The target is a (2Fe-2S) ferredoxin domain-containing protein from an unclassified Hymenobacter.

Target sequence: MSDRHVFVCTNQKSGVGGDVAKALKKELKAQGVKSVVVEGDEVHTRIQTCNCLDRCKHCKKGPGAALVIYPAGVYFNNAQPKDAARIVHALANGLFLEK

Starting minibinder: GLAARLAFEDEDEDENGNNNENLARRFARYIRIAERVLASGGMSRRDARDFLRFAEPYAHILQINIKHSKNKKLLRRVIRSYRRLRRRLLAILQ

Predicted starting complex, target first:
Amino acid sequence: MSDRHVFVCTNQKSGVGGDVAKALKKELKAQGVKSVVVEGDEVHTRIQTCNCLDRCKHCKKGPGAALVIYPAGVYFNNAQPKDAARIVHALANGLFLEK
Amino acid sequence: GLAARLAFEDEDEDENGNNNENLARRFARYIRIAERVLASGGMSRRDARDFLRFAEPYAHILQINIKHSKNKKLLRRVIRSYRRLRRRLLAILQ
Repeated sequence: MSDRHVFVCTNQKSGVGGDVAKALKKELKAQGVKSVVVEGDEVHTRIQTCNCLDRCKHCKKGPGAALVIYPAGVYFNNAQPKDAARIVHALANGLFLEK
Repeated sequence: GLAARLAFEDEDEDENGNNNENLARRFARYIRIAERVLASGGMSRRDARDFLRFAEPYAHILQINIKHSKNKKLLRRVIRSYRRLRRRLLAILQ
């Protein structure tokens, strides 16, 4: 079993980072893709929060939050809760597994 | 493997302003589980590889967040514990 980690920055005063993390968790459950099989390998996705990703320059300018997805190391600099369904759909299709 | 390790549940505790501490304590739990498996002789080369791949992002994120945390001691301690375990696991893979 492989793991994908999504770390969401919660540095914003608006609380949008927490909302994005909640929306991602909700969408993983709603789409039933917390675990998916990609090329014969079961992949489990974990959504977690942290205080900072050192992307405050991007976070402060937009209404959204920065997040990073491992193992690929791909950043979304201005994710909003409405983006959760699109991000989860990409995860379900096996994206963000390559470093 | 290590996944049966009853830490599948990721407890996102709703602590205001302590996301880093929650993350560090969760990572510490995973480290302790891996250490028990290693001590029992139950750590295969695949398990070691899988744990290192799983764990390295936690260590990286915690390192970034030391300067953004009130409890820097906790984060440093957990990162240090991971680095000790990492050396042992790399020795298995050598």

All structures and binding outcomes here are computed predictions, and none has been measured experimentally.

## Variant 1: N20→S

Does the binder substitution N20→S strengthen or weaken the predicted complex?

It does neither, so the starting design remains the baseline. On helix 2, serine keeps asparagine's hydrogen bond to the backbone of target N51 and trades packing for further hydrogen bonding to that residue. Meanwhile, binder H68 loses its backbone bond to N51, so gains and losses may cancel.

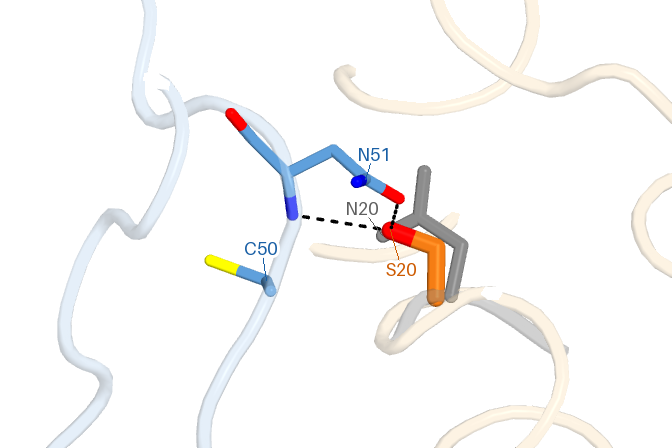
N20→S beside target C50 and N51, with the old side chain gray, the new one orange and target residues blue. Only one of the repeated predictions is pictured each time, with dashes for its possible hydrogen bonds; only those that persist from model to model count as bonds in the text.

## Variant 2: A7→L

Would ordering A7→L give a better binder than the baseline?

Yes, a better one is predicted, and it becomes the baseline. Alanine on helix 1 makes no lasting contact, whereas leucine rests against target H44. The longer side chain probably spans a gap that a methyl group cannot.

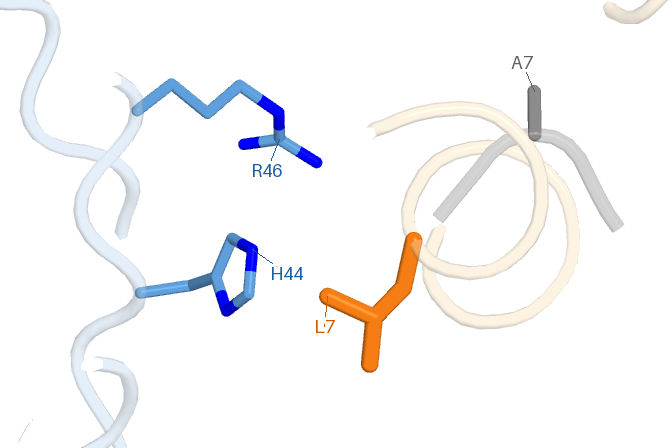
A7→L near target H44 and R46, with the old binder laid onto the new pose.

## Variant 3: L52→I

Is it true that L52→I would impair recognition of the target?

No, predicted recognition stays steady, and the baseline keeps L52. Neither side chain at this helix 3 position engages the target consistently, and both are hydrophobic and similar in size.

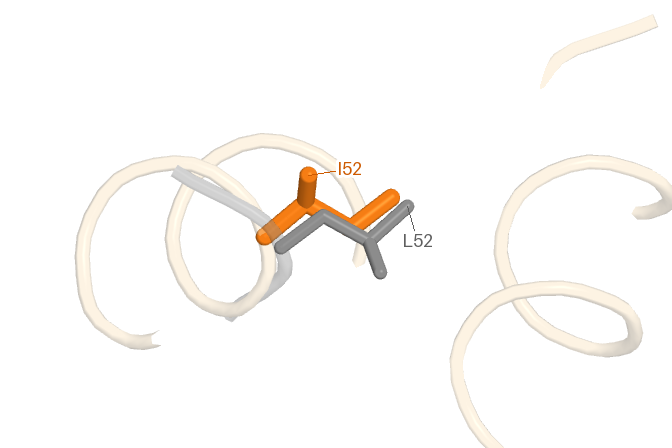
L52→I, with no target residue close enough to be drawn.

## Variant 4: I61→V

Is the I61→V variant worse at binding than the baseline?

No, they are predicted to be comparable, and I61 stays. Isoleucine on helix 3 lies against target F7, C50 and Y70. Valine keeps F7 and C50 and meets target L53 in place of Y70, while binder Y30 gains a hydrogen bond to target R46. This largely hydrophobic patch seems to accept a smaller branched side chain.

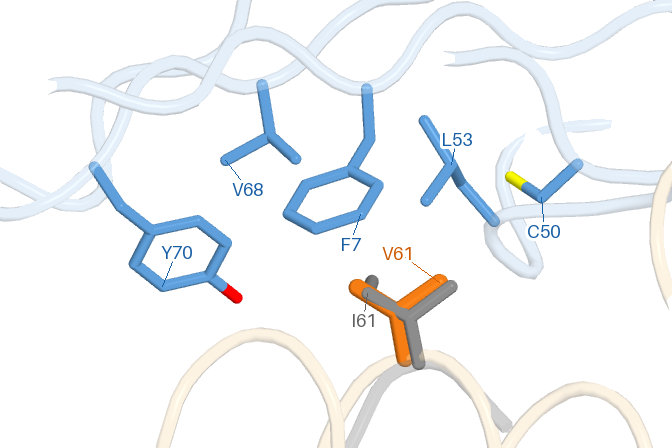
I61→V among target F7, C50, L53, V68 and Y70.

## Variant 5: A3→I, N65→Y, K67→H, H68→M

Do A3→I, N65→Y, K67→H and H68→M together make the binder less effective?

Yes, far less effective in the prediction, so none is kept. In the loop after helix 3, binder K67 loses its salt bridge and H68 its hydrogen bond to target D54. Binder I64 also leaves D54. The new Y65 still hydrogen bonds to the backbone of target N51 but no longer to that of C52, and I3 on helix 1 finds no steady partner. Abandoning the acidic D54 is a plausible cause, though no substitution is isolated.

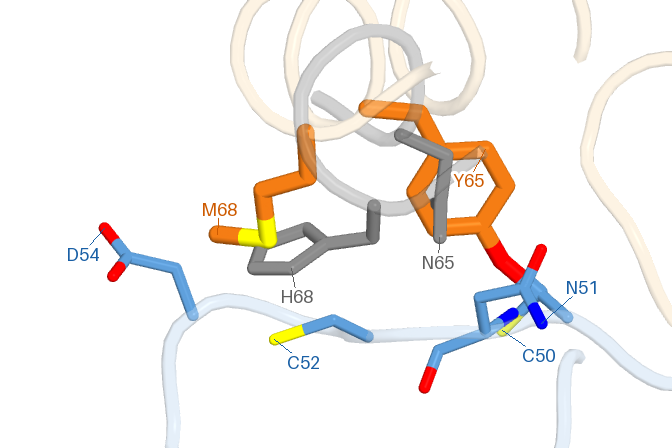
N65→Y and H68→M near target C50, N51, C52 and D54.

## Variant 6: N20→S, R26→W, Y58→V, N65→L

Does combining N20→S, R26→W, Y58→V and N65→L strengthen or weaken the complex?

It greatly weakens the predicted complex, and the baseline stands. The variant cannot be placed reliably on the target, so its contacts are unknown. In the baseline, binder Y58 covers target H5, F7 and Q48, and binder N65 hydrogen bonds to the target backbone at N51 and C52. Valine lacks the ring and leucine the amide, which may matter, as may tryptophan's bulk. N20→S alone was neutral, but blame cannot be divided among the rest.

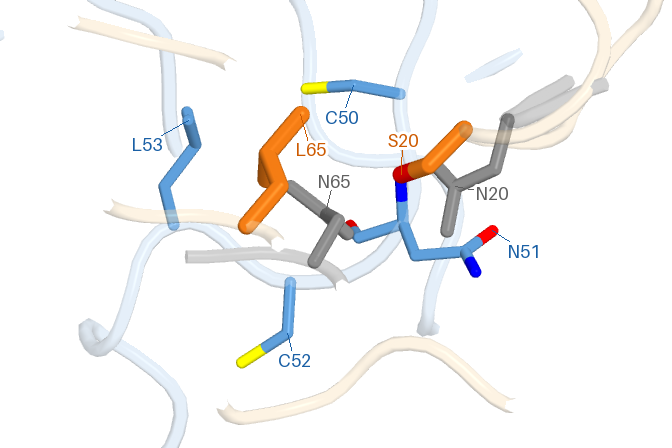
N65→L and N20→S with target C50, N51, C52 and L53.

## Variant 7: L7→E, D10→F, L23→Y, Y30→K

Would ordering L7→E, D10→F, L23→Y and Y30→K together give a better binder?

No, a far worse one is predicted, and all are dropped. Binder D10, in a loop, forms salt bridges with target K34 and R46, which uncharged phenylalanine cannot. Binder E7 pairs with R46 but sits near the like charge of target D3. On helix 2, Y23 still meets target F7, K30 has no steady contact, and N19 lets go of target T10 and T49. Disrupted charge pairing may contribute, but the effects cannot be separated.

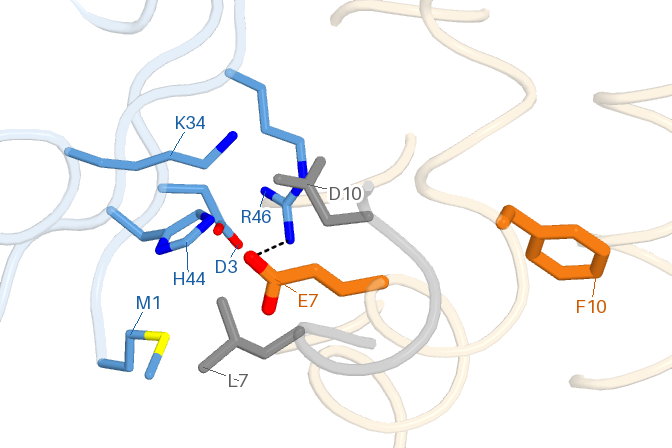
L7→E and D10→F near target M1, D3, K34, H44 and R46.

## Variant 8: Y58→E

Is it true that Y58→E would impair recognition?

Yes, predicted recognition is severely impaired, so Y58 stays. Glutamate on helix 3 hydrogen bonds to target H5 and Q48 and still touches F7, but lacks tyrosine's packing against H5 and Q48. Nearby, binder F54 loses its backbone bond to H5, and binder P57 leaves H5 and F7. Hydrogen bonds apparently cannot replace the broad aromatic ring.

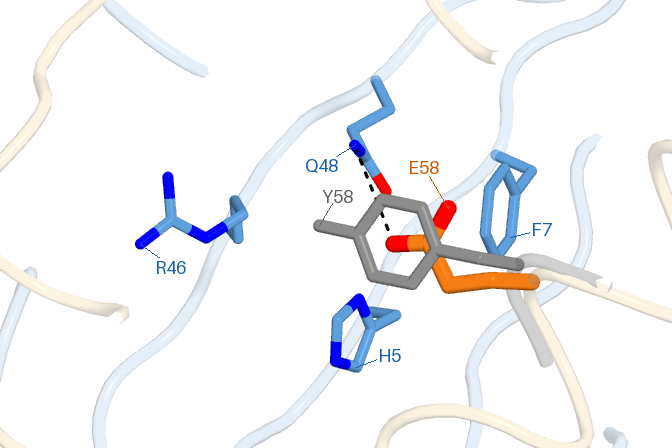
Y58→E with target H5, F7, R46 and Q48.

## Variant 9: L7→Q

Is the L7→Q variant worse at binding than the baseline?

No, their computed binding is comparable, and L7 is retained. Glutamine leans on target M1 instead of H44. Since a polar residue does about as well as leucine, reach may matter more here than hydrophobicity.

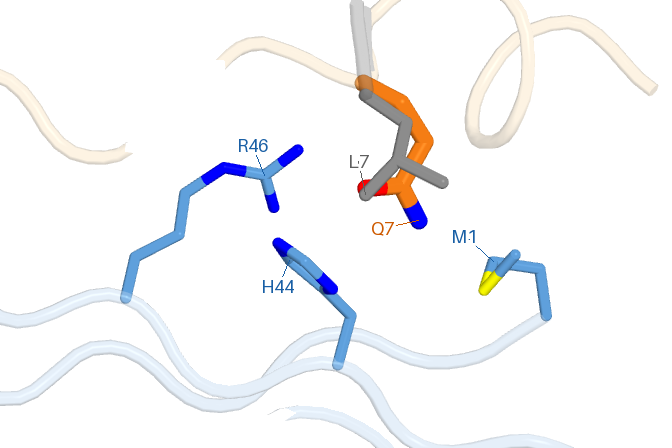
L7→Q near target M1, H44 and R46.

## Variant 10: P57→S

Does P57→S render the binder less effective?

Yes, it is predicted to be far less effective, and P57 stays. Proline on helix 3 nestles against target H5, F7 and Y70, while serine reaches only Y70. Binder F54 also loses its backbone hydrogen bond to H5. Proline's nonpolar ring probably fits these aromatic residues better, and its rigidity may help position the neighboring backbone.

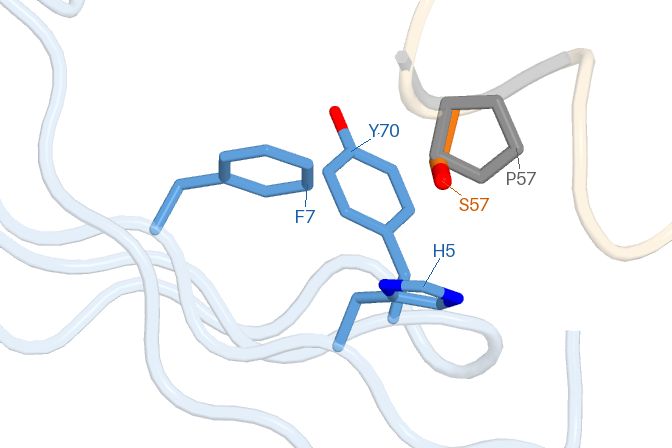
P57→S beside target H5, F7 and Y70.

## Variant 11: A3→I, L7→Y, N20→D, Y30→Q

Do A3→I, L7→Y, N20→D and Y30→Q together strengthen or weaken the complex?

They weaken the modelled complex and are not kept. Locally little seems amiss: binder I3 gains packing with target M1, Y7 keeps target H44, D20 hydrogen bonds to target N51, and Q30, like tyrosine, only grazes target R46. Farther away, binder F54 loses its backbone bond to target H5, and binder P57 leaves target H5 and F7. These indirect losses may explain the result, but cannot be traced to one substitution.

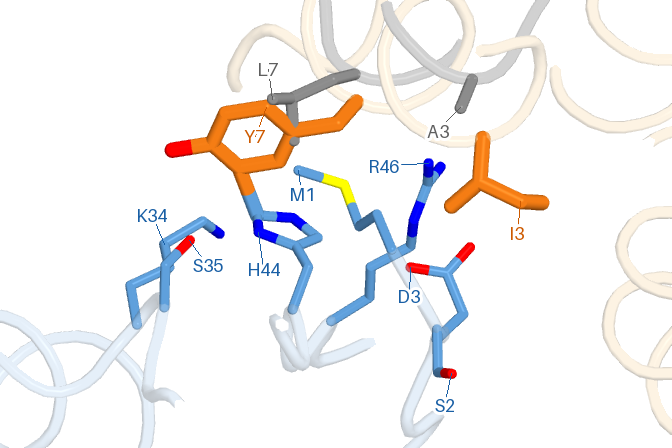
L7→Y and A3→I with nearby target residues including M1, H44 and R46.

## Variant 12: N19→P

Would ordering N19→P give a better binder?

Yes, predicted binding improves, and P19 joins L7 in the baseline. Proline gives up asparagine's hydrogen bonds to target T10 and T49 but stays against T49 and C50, while binder N20 gains a backbone hydrogen bond to target N51. Proline often suits the beginning of a helix, and here it may steady helix 2 in a useful position.

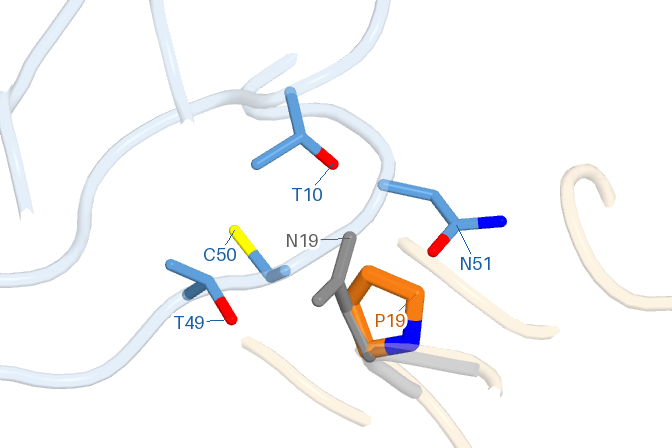
N19→P near target T10, T49, C50 and N51.

## Variant 13: L90→E

Is it true that L90→E would impair recognition?

No, recognition is expected to hold steady, and the baseline is unchanged. Neither residue at this helix 4 position has a lasting target contact. Binder R26 loses its hydrogen bond to target Q48, at no evident cost.

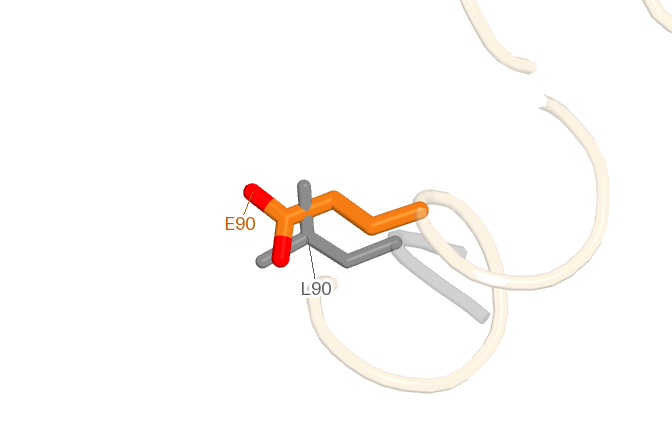
L90→E, with no target residue near enough to appear.

## Variant 14: R26→D

Is the R26→D variant worse at binding than the baseline?

Yes, it is predicted to be worse, so R26 stays. Arginine extends from helix 2 to lie against target Q48 and hydrogen bond to it, whereas the short aspartate scarcely reaches it. A new salt bridge between binder E13 and target K25 does not compensate. Because variant 13 lost the hydrogen bond harmlessly, lost packing or reversed charge is the likelier cause.

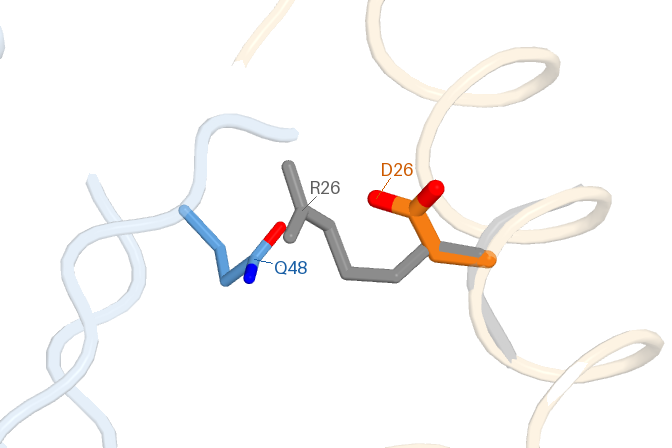
R26→D beside target Q48.

## Variant 15: P57→A

Does P57→A make the binder less effective?

Yes, it is less effective by prediction, and proline is kept. Like serine, alanine retains target Y70 but loses H5 and F7. Binder F54 also loses its backbone bond to H5 and its packing with target D3 and R46. Being nonpolar seems insufficient, which points to proline's shape or rigidity.

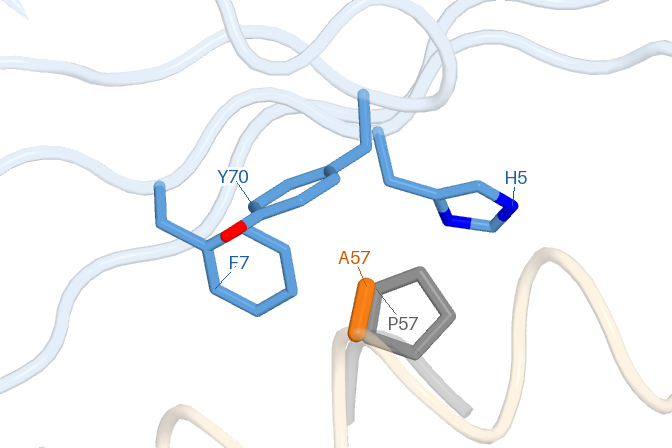
P57→A beside target H5, F7 and Y70.

## Variant 16: E9→A, N20→S, V37→L, A59→E

Does combining E9→A, N20→S, V37→L and A59→E strengthen or weaken the complex?

It strengthens the predicted complex, and all four enter the baseline. Binder positions 9, 37 and 59 have no steady target contact before or after. Binder S20 and N18 add hydrogen bonding to target N51, P19 now touches it too, and binder E56 forms a salt bridge with target K99. These gains may outweigh binder H68's lost bonds to target N51 and D54. N20→S alone was neutral in the starting design, and no single substitution can take the credit.

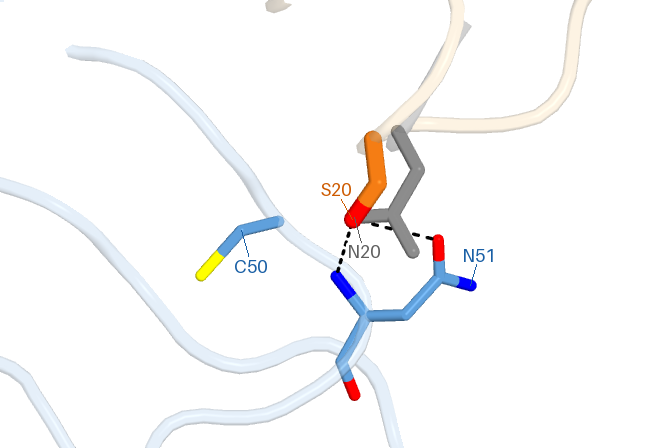
N20→S beside target C50 and N51.

## Variant 17: I61→L

Would ordering I61→L give a better binder?

No, a worse one is predicted, and I61 stays. Leucine keeps target F7 but trades C50 for L53, and binder P57 loses target H5. Valine kept C50 and was tolerated, so branching next to the backbone, which it shares with isoleucine, may suit this site.

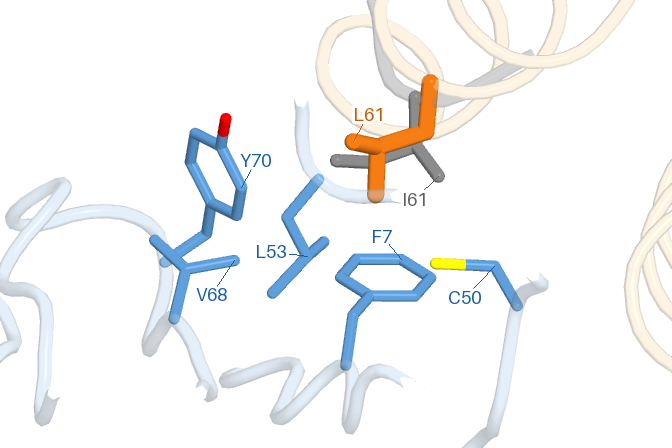
I61→L among target F7, C50, L53, V68 and Y70.

## What the predictions favor

The best design is variant 16, which carries A7→L, E9→A, N19→P, N20→S, V37→L and A59→E and is predicted to bind far better than the start.

Final sequence: GLAARLLFADEDEDENGNPSENLARRFARYIRIAERLLASGGMSRRDARDFLRFAEPYEHILQINIKHSKNKKLLRRVIRSYRRLRRRLLAILQ

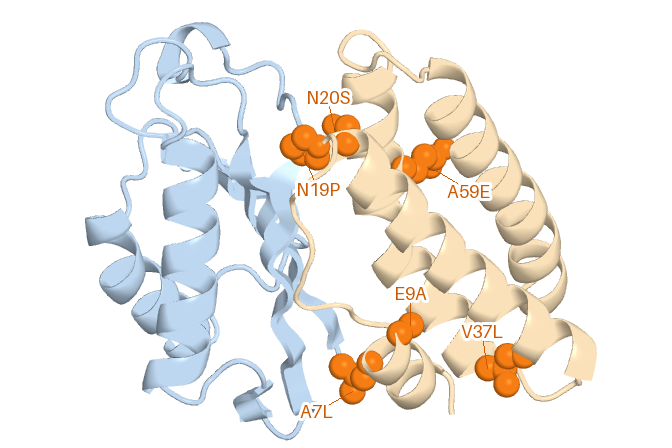
The whole final complex, with the target pale blue, the binder pale orange and side chains that differ from the start as orange spheres.

The predictions favor a closely fitted, largely nonpolar helix 3 against target H5, F7, C50 and Y70. On the binder, this means aromatic F54 and Y58, proline at 57, and isoleucine or valine at 61. Around that core they favor leucine or glutamine at 7, proline at 19, a small neutral hydrogen-bonding residue at 20 facing target N51, and arginine at 26 reaching target Q48.

Less certainly, since the evidence comes from combined substitutions, they favor acidic D10 opposite target R46, polar N65 along the target backbone at N51 and C52, and basic K67 opposite target D54.

They disfavor serine or alanine at binder position 57, glutamate at 58, aspartate at 26 and leucine at 61. Changes that loosen the hold of binder F54 or P57 on target H5 are best avoided, as every variant that does so is predicted to bind worse.